Substitutions in a minibinder against a Robinsoniella HPt domain-containing protein

A cysteine, next to a phenylalanine in a loop between helices, marks this site on the HPt domain-containing protein from Robinsoniella. The starting design against it was a largely helical minibinder of 76 residues. All structures and binding outcomes here were computationally predicted, and none was measured in an assay.

Target sequence: MEIKNVYEELGQENYSAVKDRFCGNEKLLEKFVKKFLLDPTYEKLEESVSAGDRQGIEINAHTLKGVAGNLGFCSLQSECAELVGCIRLDNNEQIPELFERVKSTYTNIIQVIKKLD

Starting binder: QSAAAALAILKSFPYLSAEDIVELLYAAAVRRSGGGSLEKFMEPAREIFEYVAEHMSPEQREELEELFKKKVEENQ

Co-folded model of the target and the binder:
């Protein structure tokens, strides 16, 4: 599957807009999307949630938000931002539900990205 | 614009290698110069190098400069 088709399947940010952010360079974009598969940030976030590590949740959700935003994974970006907001507002009751949404969205993105040639 | 986008990407990705950073910076330089001269990229690139100097060791910065020069030479 080509990188353009990955973005079409995800249905998030428009492929042309994301490619433009990566200097109009499709190979560069594909390289960074493949780097996302190797990025341990989600796993660190998952571990932090399991441990009740509020600082870890904030740090890793904030990092994942930034990466997701630059790659055009809009739902993941928004969900990570909500999770960061919960920590900053000391609103711990919503963390499990918000994390399950992050997990669902992240898992779907990873499954689609793995279809790259 | 390309320099600003490149800087935002550089700041957000926690595990970029020196090669990844050079590929990003070179792509930004080529786009800004219109595919011709990279000399016009050097002034705007200063903000990116200042960020790198603040967040990287002198050894890492030296590696980036070496790799960038090599990339430019390869694509003359």
């Amino acid at each position: 599957m080509e990188i353009k088709n990955v973005y079409e399947e995800l249905g998030q940010e428009n492929y042309s807009a994301v490619k433009d952010r990566f200097c109009g360079n499709e190979k560069l974009l594909e390289k960074f999307v493949k780097k996302f598969l190797l990025d341990p940030t989600y796993e660190k976030l998952e571990e932090s949630v399991s441990a009740g590590d509020r600082q870890g949740i904030e740090i890793n959700a904030h990092t994942l938000k930034g990466v997701a935003g630059n790659l055009g994974f809009c739902s993941l970006q928004s969900e990570c931002a909500e999770l960061v907001g919960c920590i900053r507002l000391d609103n711990n009751e919503q963390i499990p539900e918000l994390f399950e949404r992050v997990k669902s969205t992240y898992t779907n993105i990873i499954q689609v990205i793995k279809k790259l040639d | 614009q390309s320099a600003a986008a490149a800087l935002a990407i550089l700041k957000s990705f926690p595990y970029l290698s020196a090669e990844d950073i050079v590929e990003l910076l070179y792509a930004a330089a080529v786009r800004r110069s219109g595919g011709g001269s990279l000399e016009k990229f050097m002034e705007p690139a200063r903000e990116i190098f200042e960020y790198v100097a603040e967040h990287m060791s002198p050894e890492q910065r030296e590696e980036l400069e070496e790799l960038f020069k090599k990339k430019v030479e390869e694509n003359q």

Each trial altered the best binder so far, called the parent sequence.

1. E23D+S57A. Binder Glu23, in helix 2, grazed target Leu28 and Lys31, while Ser57 had no steady contact. The pair was expected to enhance affinity and was carried forward. Binder Asp23 formed a salt bridge with target Lys31, and Ala57 made no steady contact. The shorter acid probably placed its charge better, though it was not tested alone.

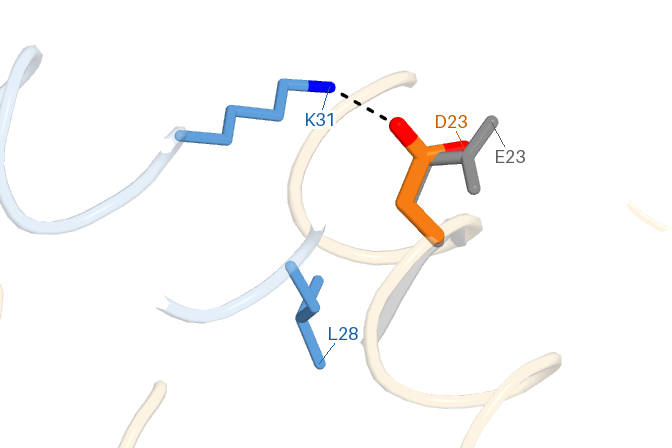
E23D near target Leu28 and Lys31, with the old side chain gray, the new one orange and target residues blue. Throughout, dashed lines are the polar contacts of just the one model drawn; the description keeps to bonds found in a majority of the models.

2. I9V+R31N. Binder Ile9, in helix 1, rested on target Arg21, Phe22 and Phe32. Binder Arg31, in helix 2, touched target Cys23 and held target Asp20 through a salt bridge and a backbone hydrogen bond. A much weaker binder was expected. Valine lost the arginine contact, and asparagine kept only the cysteine, suggesting that lost reach, lost charge or both mattered.

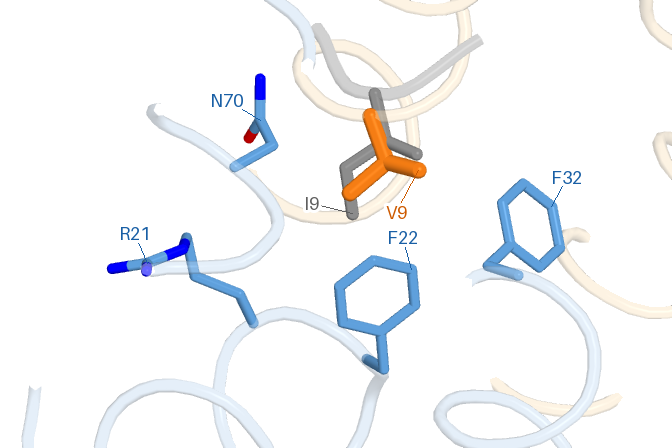
I9V with target Arg21, Phe22, Phe32 and Asn70.

3. Y15F+A27R. Binder Tyr15, in a loop, hydrogen-bonded to the backbone of target Lys35, Leu38 and Asp39, and also touched Pro40. Binder Ala27, in helix 2, met target Cys23 and Asn25. These substitutions were expected to reduce affinity sharply. Lacking the hydroxyl, phenylalanine kept only the proline contact, while arginine traded target Asn25 for Leu28. The lost hydrogen bonds were one plausible cause.

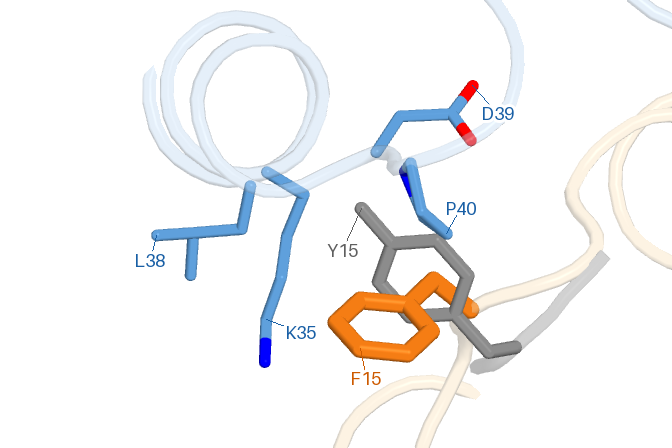
Y15F with target Lys35, Leu38, Asp39 and Pro40.

4. S12H+L24I. Binder Ser12, in helix 1, sat against target Gly66 and hydrogen-bonded to Asn70. Binder Leu24, in helix 2, brushed target Cys23, Leu28 and Phe32. The variant was expected to bind far more weakly. Histidine kept both neighbors but lost the hydrogen bond, perhaps outweighing isoleucine's firmer contact with target Leu28 and Phe32.

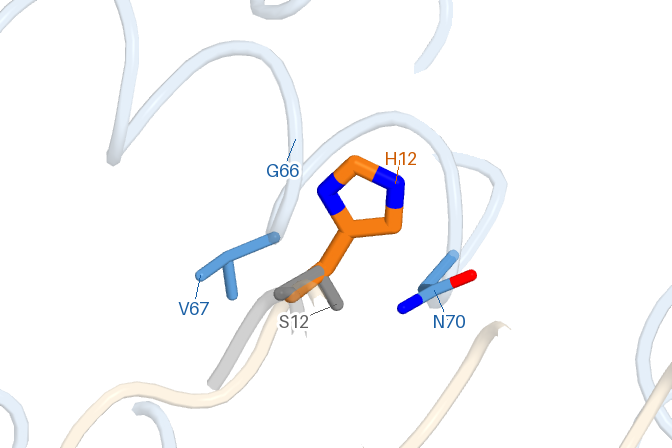
S12H with target Gly66, Val67 and Asn70.

5. A8Y+I9Q+P14S. Binder Ala8 skimmed target Asn70, binder Ile9 lay on target Arg21, Phe22 and Phe32, and binder Pro14 touched target Thr63. A large reduction in affinity was expected. None of the replacements held a steady contact. Polar glutamine probably suited the aromatic surface poorly, although the other changes could have contributed.

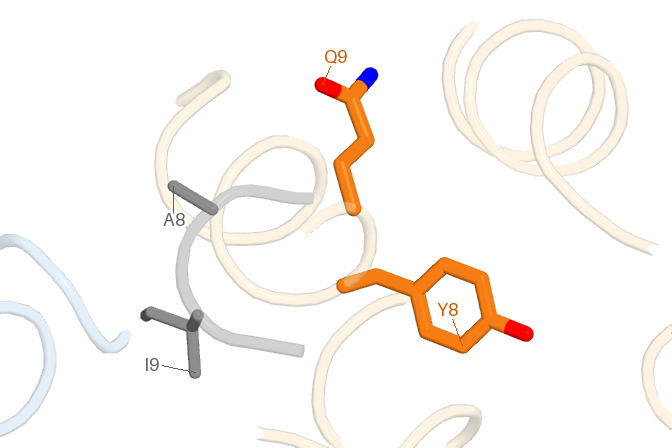
I9Q and A8Y, with the old binder laid onto the new pose and no target residue close enough to draw.

6. L16I+R31K. Binder Leu16, in the loop, leaned on target Phe32, and binder Arg31 engaged target Asp20 and Cys23. This combination was expected to be a weaker binder. Both replacements preserved those interactions, including the salt bridge, so the contacts did not explain the decline.

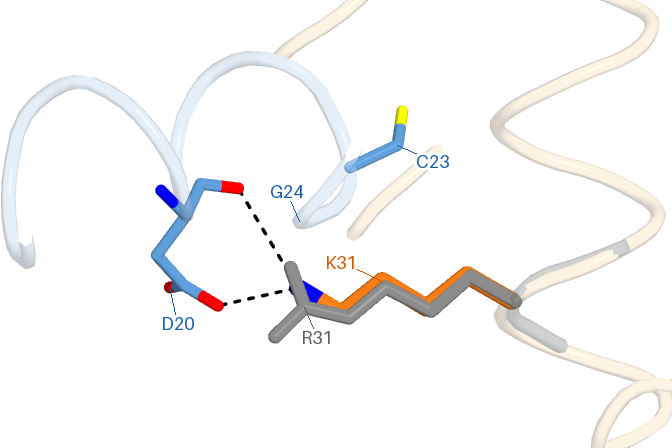
R31K with target Asp20, Cys23 and Gly24.

7. L16I+D23Y. Binder Leu16 contacted target Phe32, and binder Asp23 paired with target Lys31. Together the changes were expected to reduce affinity. Isoleucine retained its contact, while tyrosine lay against target Leu28 and Lys31 with no salt bridge. Losing the charge pair may have hurt, but L16I had also appeared in the preceding decline.

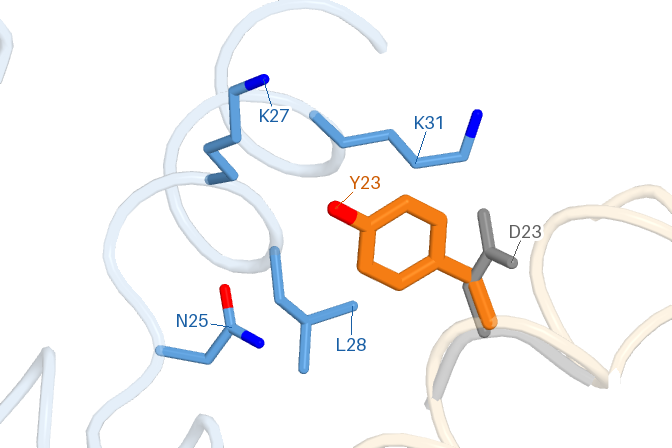
D23Y with target Asn25, Lys27, Leu28 and Lys31.

8. L24F+E43R. Binder Leu24 only lightly met target Cys23, Leu28 and Phe32, and Glu43, in helix 3, had no steady contact. The result was expected to be a stronger binder and became the parent sequence. Binder Phe24 nestled against target Phe22, Cys23, Leu28 and Phe32, while Arg43 gained no partner. Binder Ile9 exchanged both target phenylalanines for Asn70. The larger ring probably filled this hydrophobic patch better.

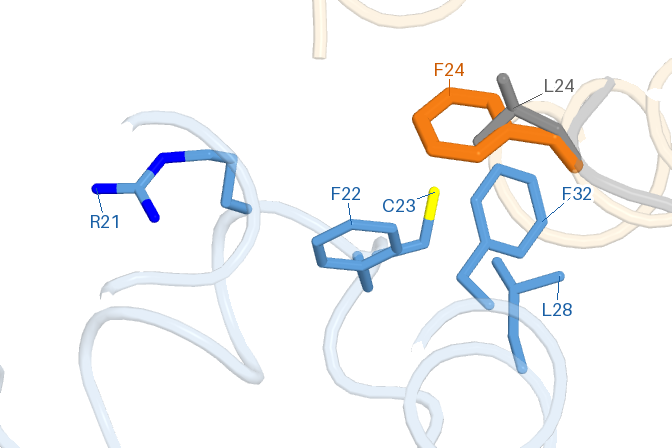
L24F with target Arg21, Phe22, Cys23, Leu28 and Phe32.

9. I9Y+F24E. Binder Ile9 now touched target Arg21 and Asn70, and binder Phe24 occupied the hydrophobic patch. Affinity was expected to be greatly reduced. The prediction yielded no reliable binding arrangement, so new contacts could not be assigned. Burying a carboxylate among nonpolar groups would be costly, and the bulky tyrosine may also have interfered.

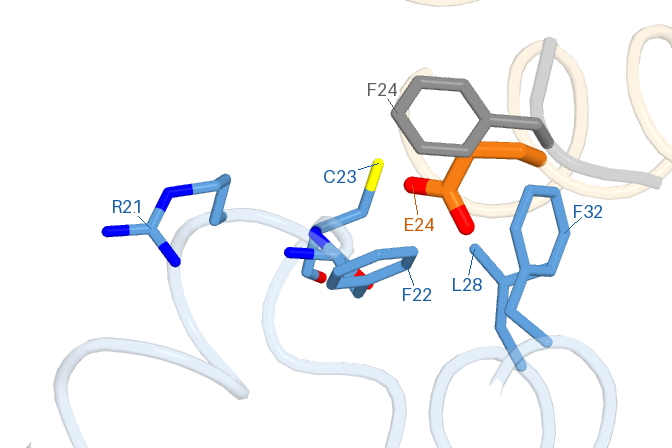
F24E laid onto the earlier design's pose, with target Arg21, Phe22, Cys23, Leu28 and Phe32.

10. D23Y+A28Y. Binder Asp23 formed its salt bridge with target Lys31, and binder Ala28, in helix 2, grazed target Cys23. A weaker binder was expected. Binder Tyr23 again lay on target Leu28 and Lys31, and Tyr28 added no firm contact. Binder Glu19 took up a salt bridge to the lysine, apparently without making up for the lost aspartate.

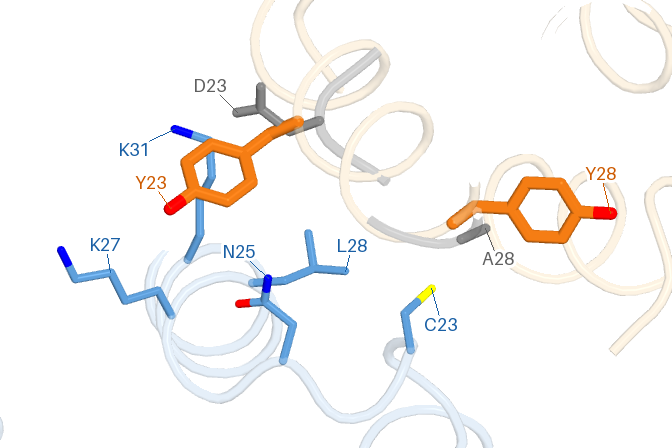
D23Y and A28Y with target Cys23, Asn25, Lys27, Leu28 and Lys31.

11. F24L+A28V. Binder Phe24 spanned target Phe22, Cys23, Leu28 and Phe32, while binder Ala28 scarcely reached the cysteine. The pair was expected to reduce affinity substantially. Leucine held only target Phe32, and valine settled against target Cys23. Read with trial 8, this suggested that the ring's broad coverage mattered, though valine may have shared the blame.

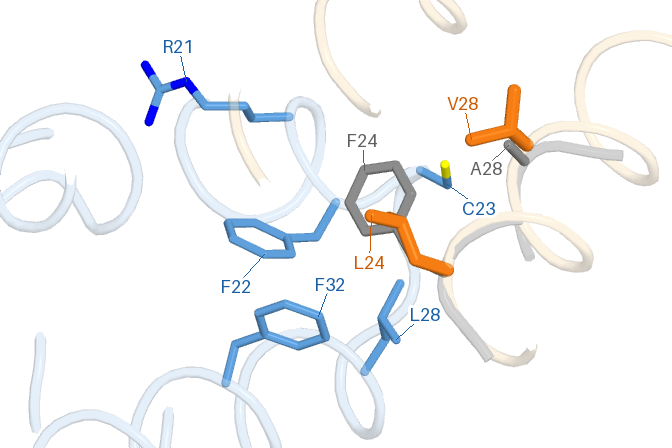
F24L and A28V with target Arg21, Phe22, Cys23, Leu28 and Phe32.

12. F13Y+Y15D+A27F. Binder Phe13, in the loop, contacted target Phe22, Phe32, Val67, Asn70 and Leu71. Binder Tyr15 now rested on target Lys35, Asp39 and Val67, and binder Ala27 on target Cys23 and Asn25. The expectation was a far weaker binder. Binder Tyr13 lost target Phe22 and Asn70, binder Asp15 merely brushed target Pro40, and binder Phe27 swapped target Cys23 for Leu28. Removing the ring at position 15 was one likely cost.

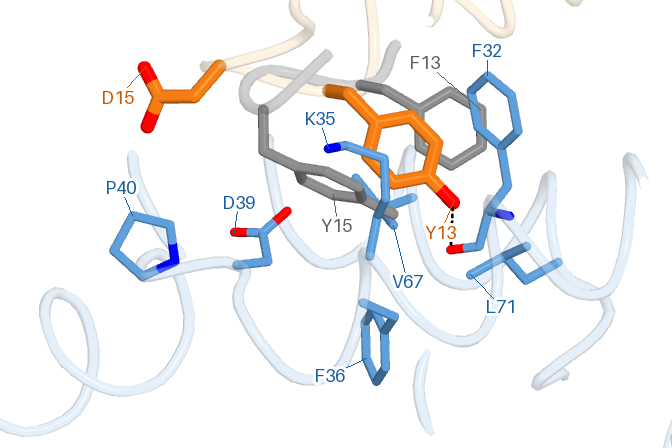
F13Y and Y15D with target Phe32, Lys35, Phe36, Asp39, Pro40, Val67 and Leu71.

13. S17A+D20G. Binder Ser17 skimmed target Lys35, and binder Asp20, in helix 2, formed salt bridges with target Lys31 and Lys35. Affinity was expected to stay about the same, and the parent sequence was retained. Both salt bridges vanished and alanine had no steady contact, but binder Tyr15 and Leu16 gained contacts with target Lys44 and Lys35, respectively. These may have compensated, or the charge pairs may have contributed little.

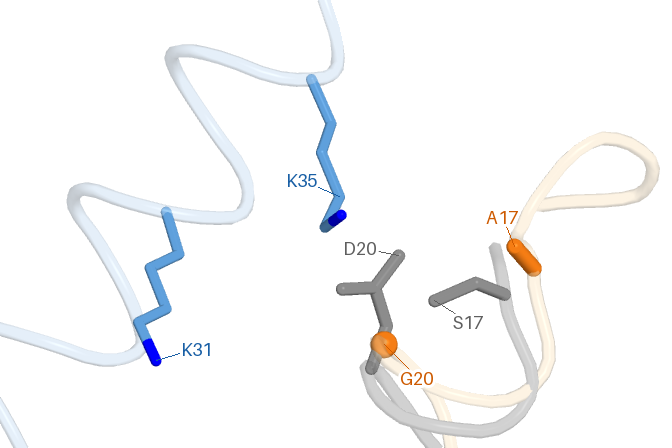
D20G and S17A with target Lys31 and Lys35.

14. L16I+R31K. The pair from trial 6 was applied to the newer parent sequence, where binder Leu16 still touched target Phe32 and binder Arg31 held target Asp20 and Cys23. Essentially unchanged affinity was expected, and the pair was not kept. Lysine lost the salt bridge but retained the backbone hydrogen bond and cysteine contact, and isoleucine kept its partner. The contacts did not account for the two trials' different outcomes.

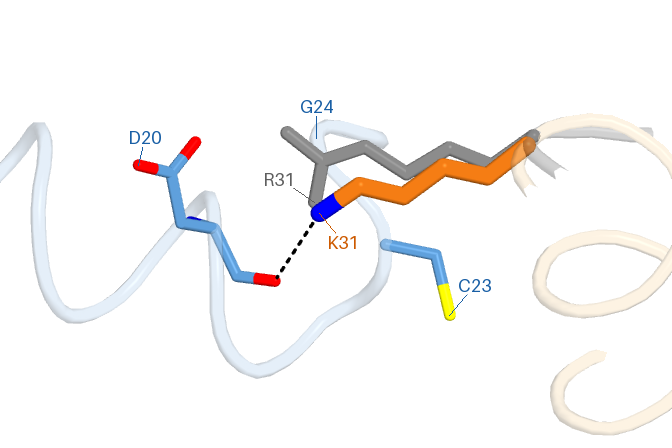
R31K with target Asp20, Cys23 and Gly24.

15. Y15R+L16Q+A28E. Binder Tyr15 lay on target Lys35, Asp39 and Val67, binder Leu16 on target Phe32, and binder Ala28 just reached target Cys23. The set was expected to reduce affinity severely. Arginine touched target Pro40 and came near the like-charged Lys44, glutamine lost steady contact, and glutamate met the cysteine. Repulsion and lost hydrophobic packing probably both contributed.

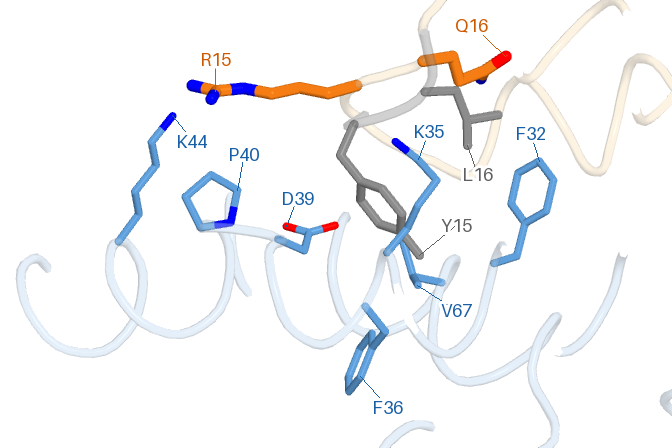
Y15R and L16Q with target Phe32, Lys35, Phe36, Asp39, Pro40, Lys44 and Val67.

16. I9E+A27L+A28E. Binder Ile9 contacted target Arg21 and Asn70, binder Ala27 met target Cys23 and Asn25, and binder Ala28 brushed the cysteine. This variant was expected to be a much weaker binder. It could not be placed on the target with confidence. Charge near the aromatic surface or crowding at the cysteine loop might have been responsible.

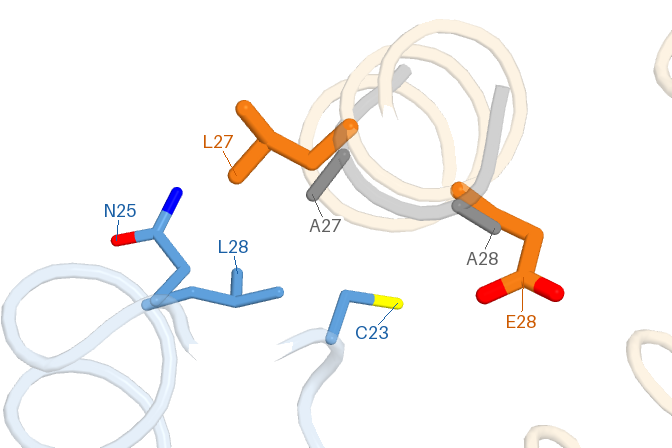
A27L and A28E with target Cys23, Asn25 and Leu28.

17. A8D+F13M+M56L. Binder Ala8 and Met56, the latter in helix 3, had no steady contacts, whereas binder Phe13 touched target Phe22, Phe32, Val67, Asn70 and Leu71. The substitutions were expected to enhance affinity and were kept. Binder Met13 retained target Phe32, Val67 and Leu71, binder Asp8 grazed target Asn70, and Leu56 gained no contact. Binder Ile9, Ser12 and Leu16 picked up target Phe22, Val67 and Lys35, respectively. Flexible methionine may have let its neighbors settle, but no substitution was isolated.

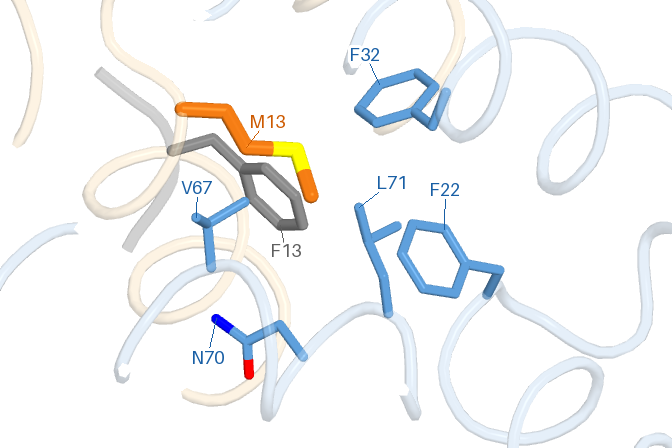
F13M with target Phe22, Phe32, Val67, Asn70 and Leu71.

The best design came from trial 17 and carried A8D+F13M+E23D+L24F+E43R+M56L+S57A. Its interface was confidently predicted, and it was expected to be a far stronger binder than the starting design.

Final binder: QSAAAALDILKSMPYLSAEDIVDFLYAAAVRRSGGGSLEKFMRPAREIFEYVAEHLAPEQREELEELFKKKVEENQ

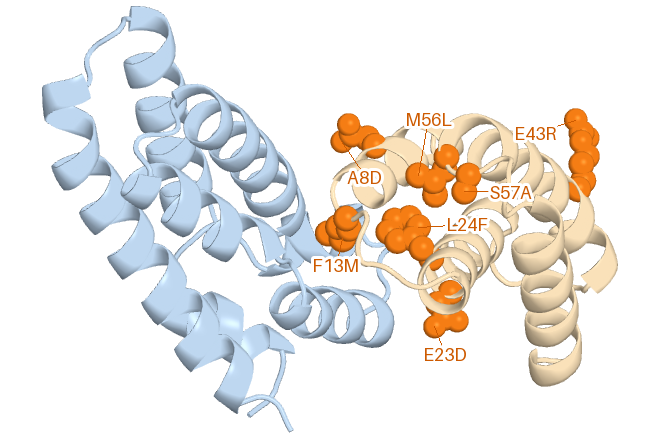
The final complex, with the target pale blue, the binder pale orange and side chains differing from the start as orange spheres.

The predictions favored hydrophobic coverage around target Phe32: an aromatic ring at binder position 24, methionine at 13, isoleucine at 9 and leucine at 16. Binder Tyr15 was favored along target Lys35 to Asp39. Around this core, the preferred polar partners were binder Ser12 for target Asn70, binder Asp23 for target Lys31, and binder Arg31 for target Asp20, although lysine served in one background. The salt bridges of binder Asp20 appeared dispensable.

Because substitutions always came in groups, these preferences remain inferences. The predictions argued against polar or charged replacements at binder positions 9, 16 and 24, any tested replacement of Tyr15, and tyrosine at 23. They also favored keeping binder positions 12, 27 and 28 small, since every variant that enlarged one was expected to bind more weakly.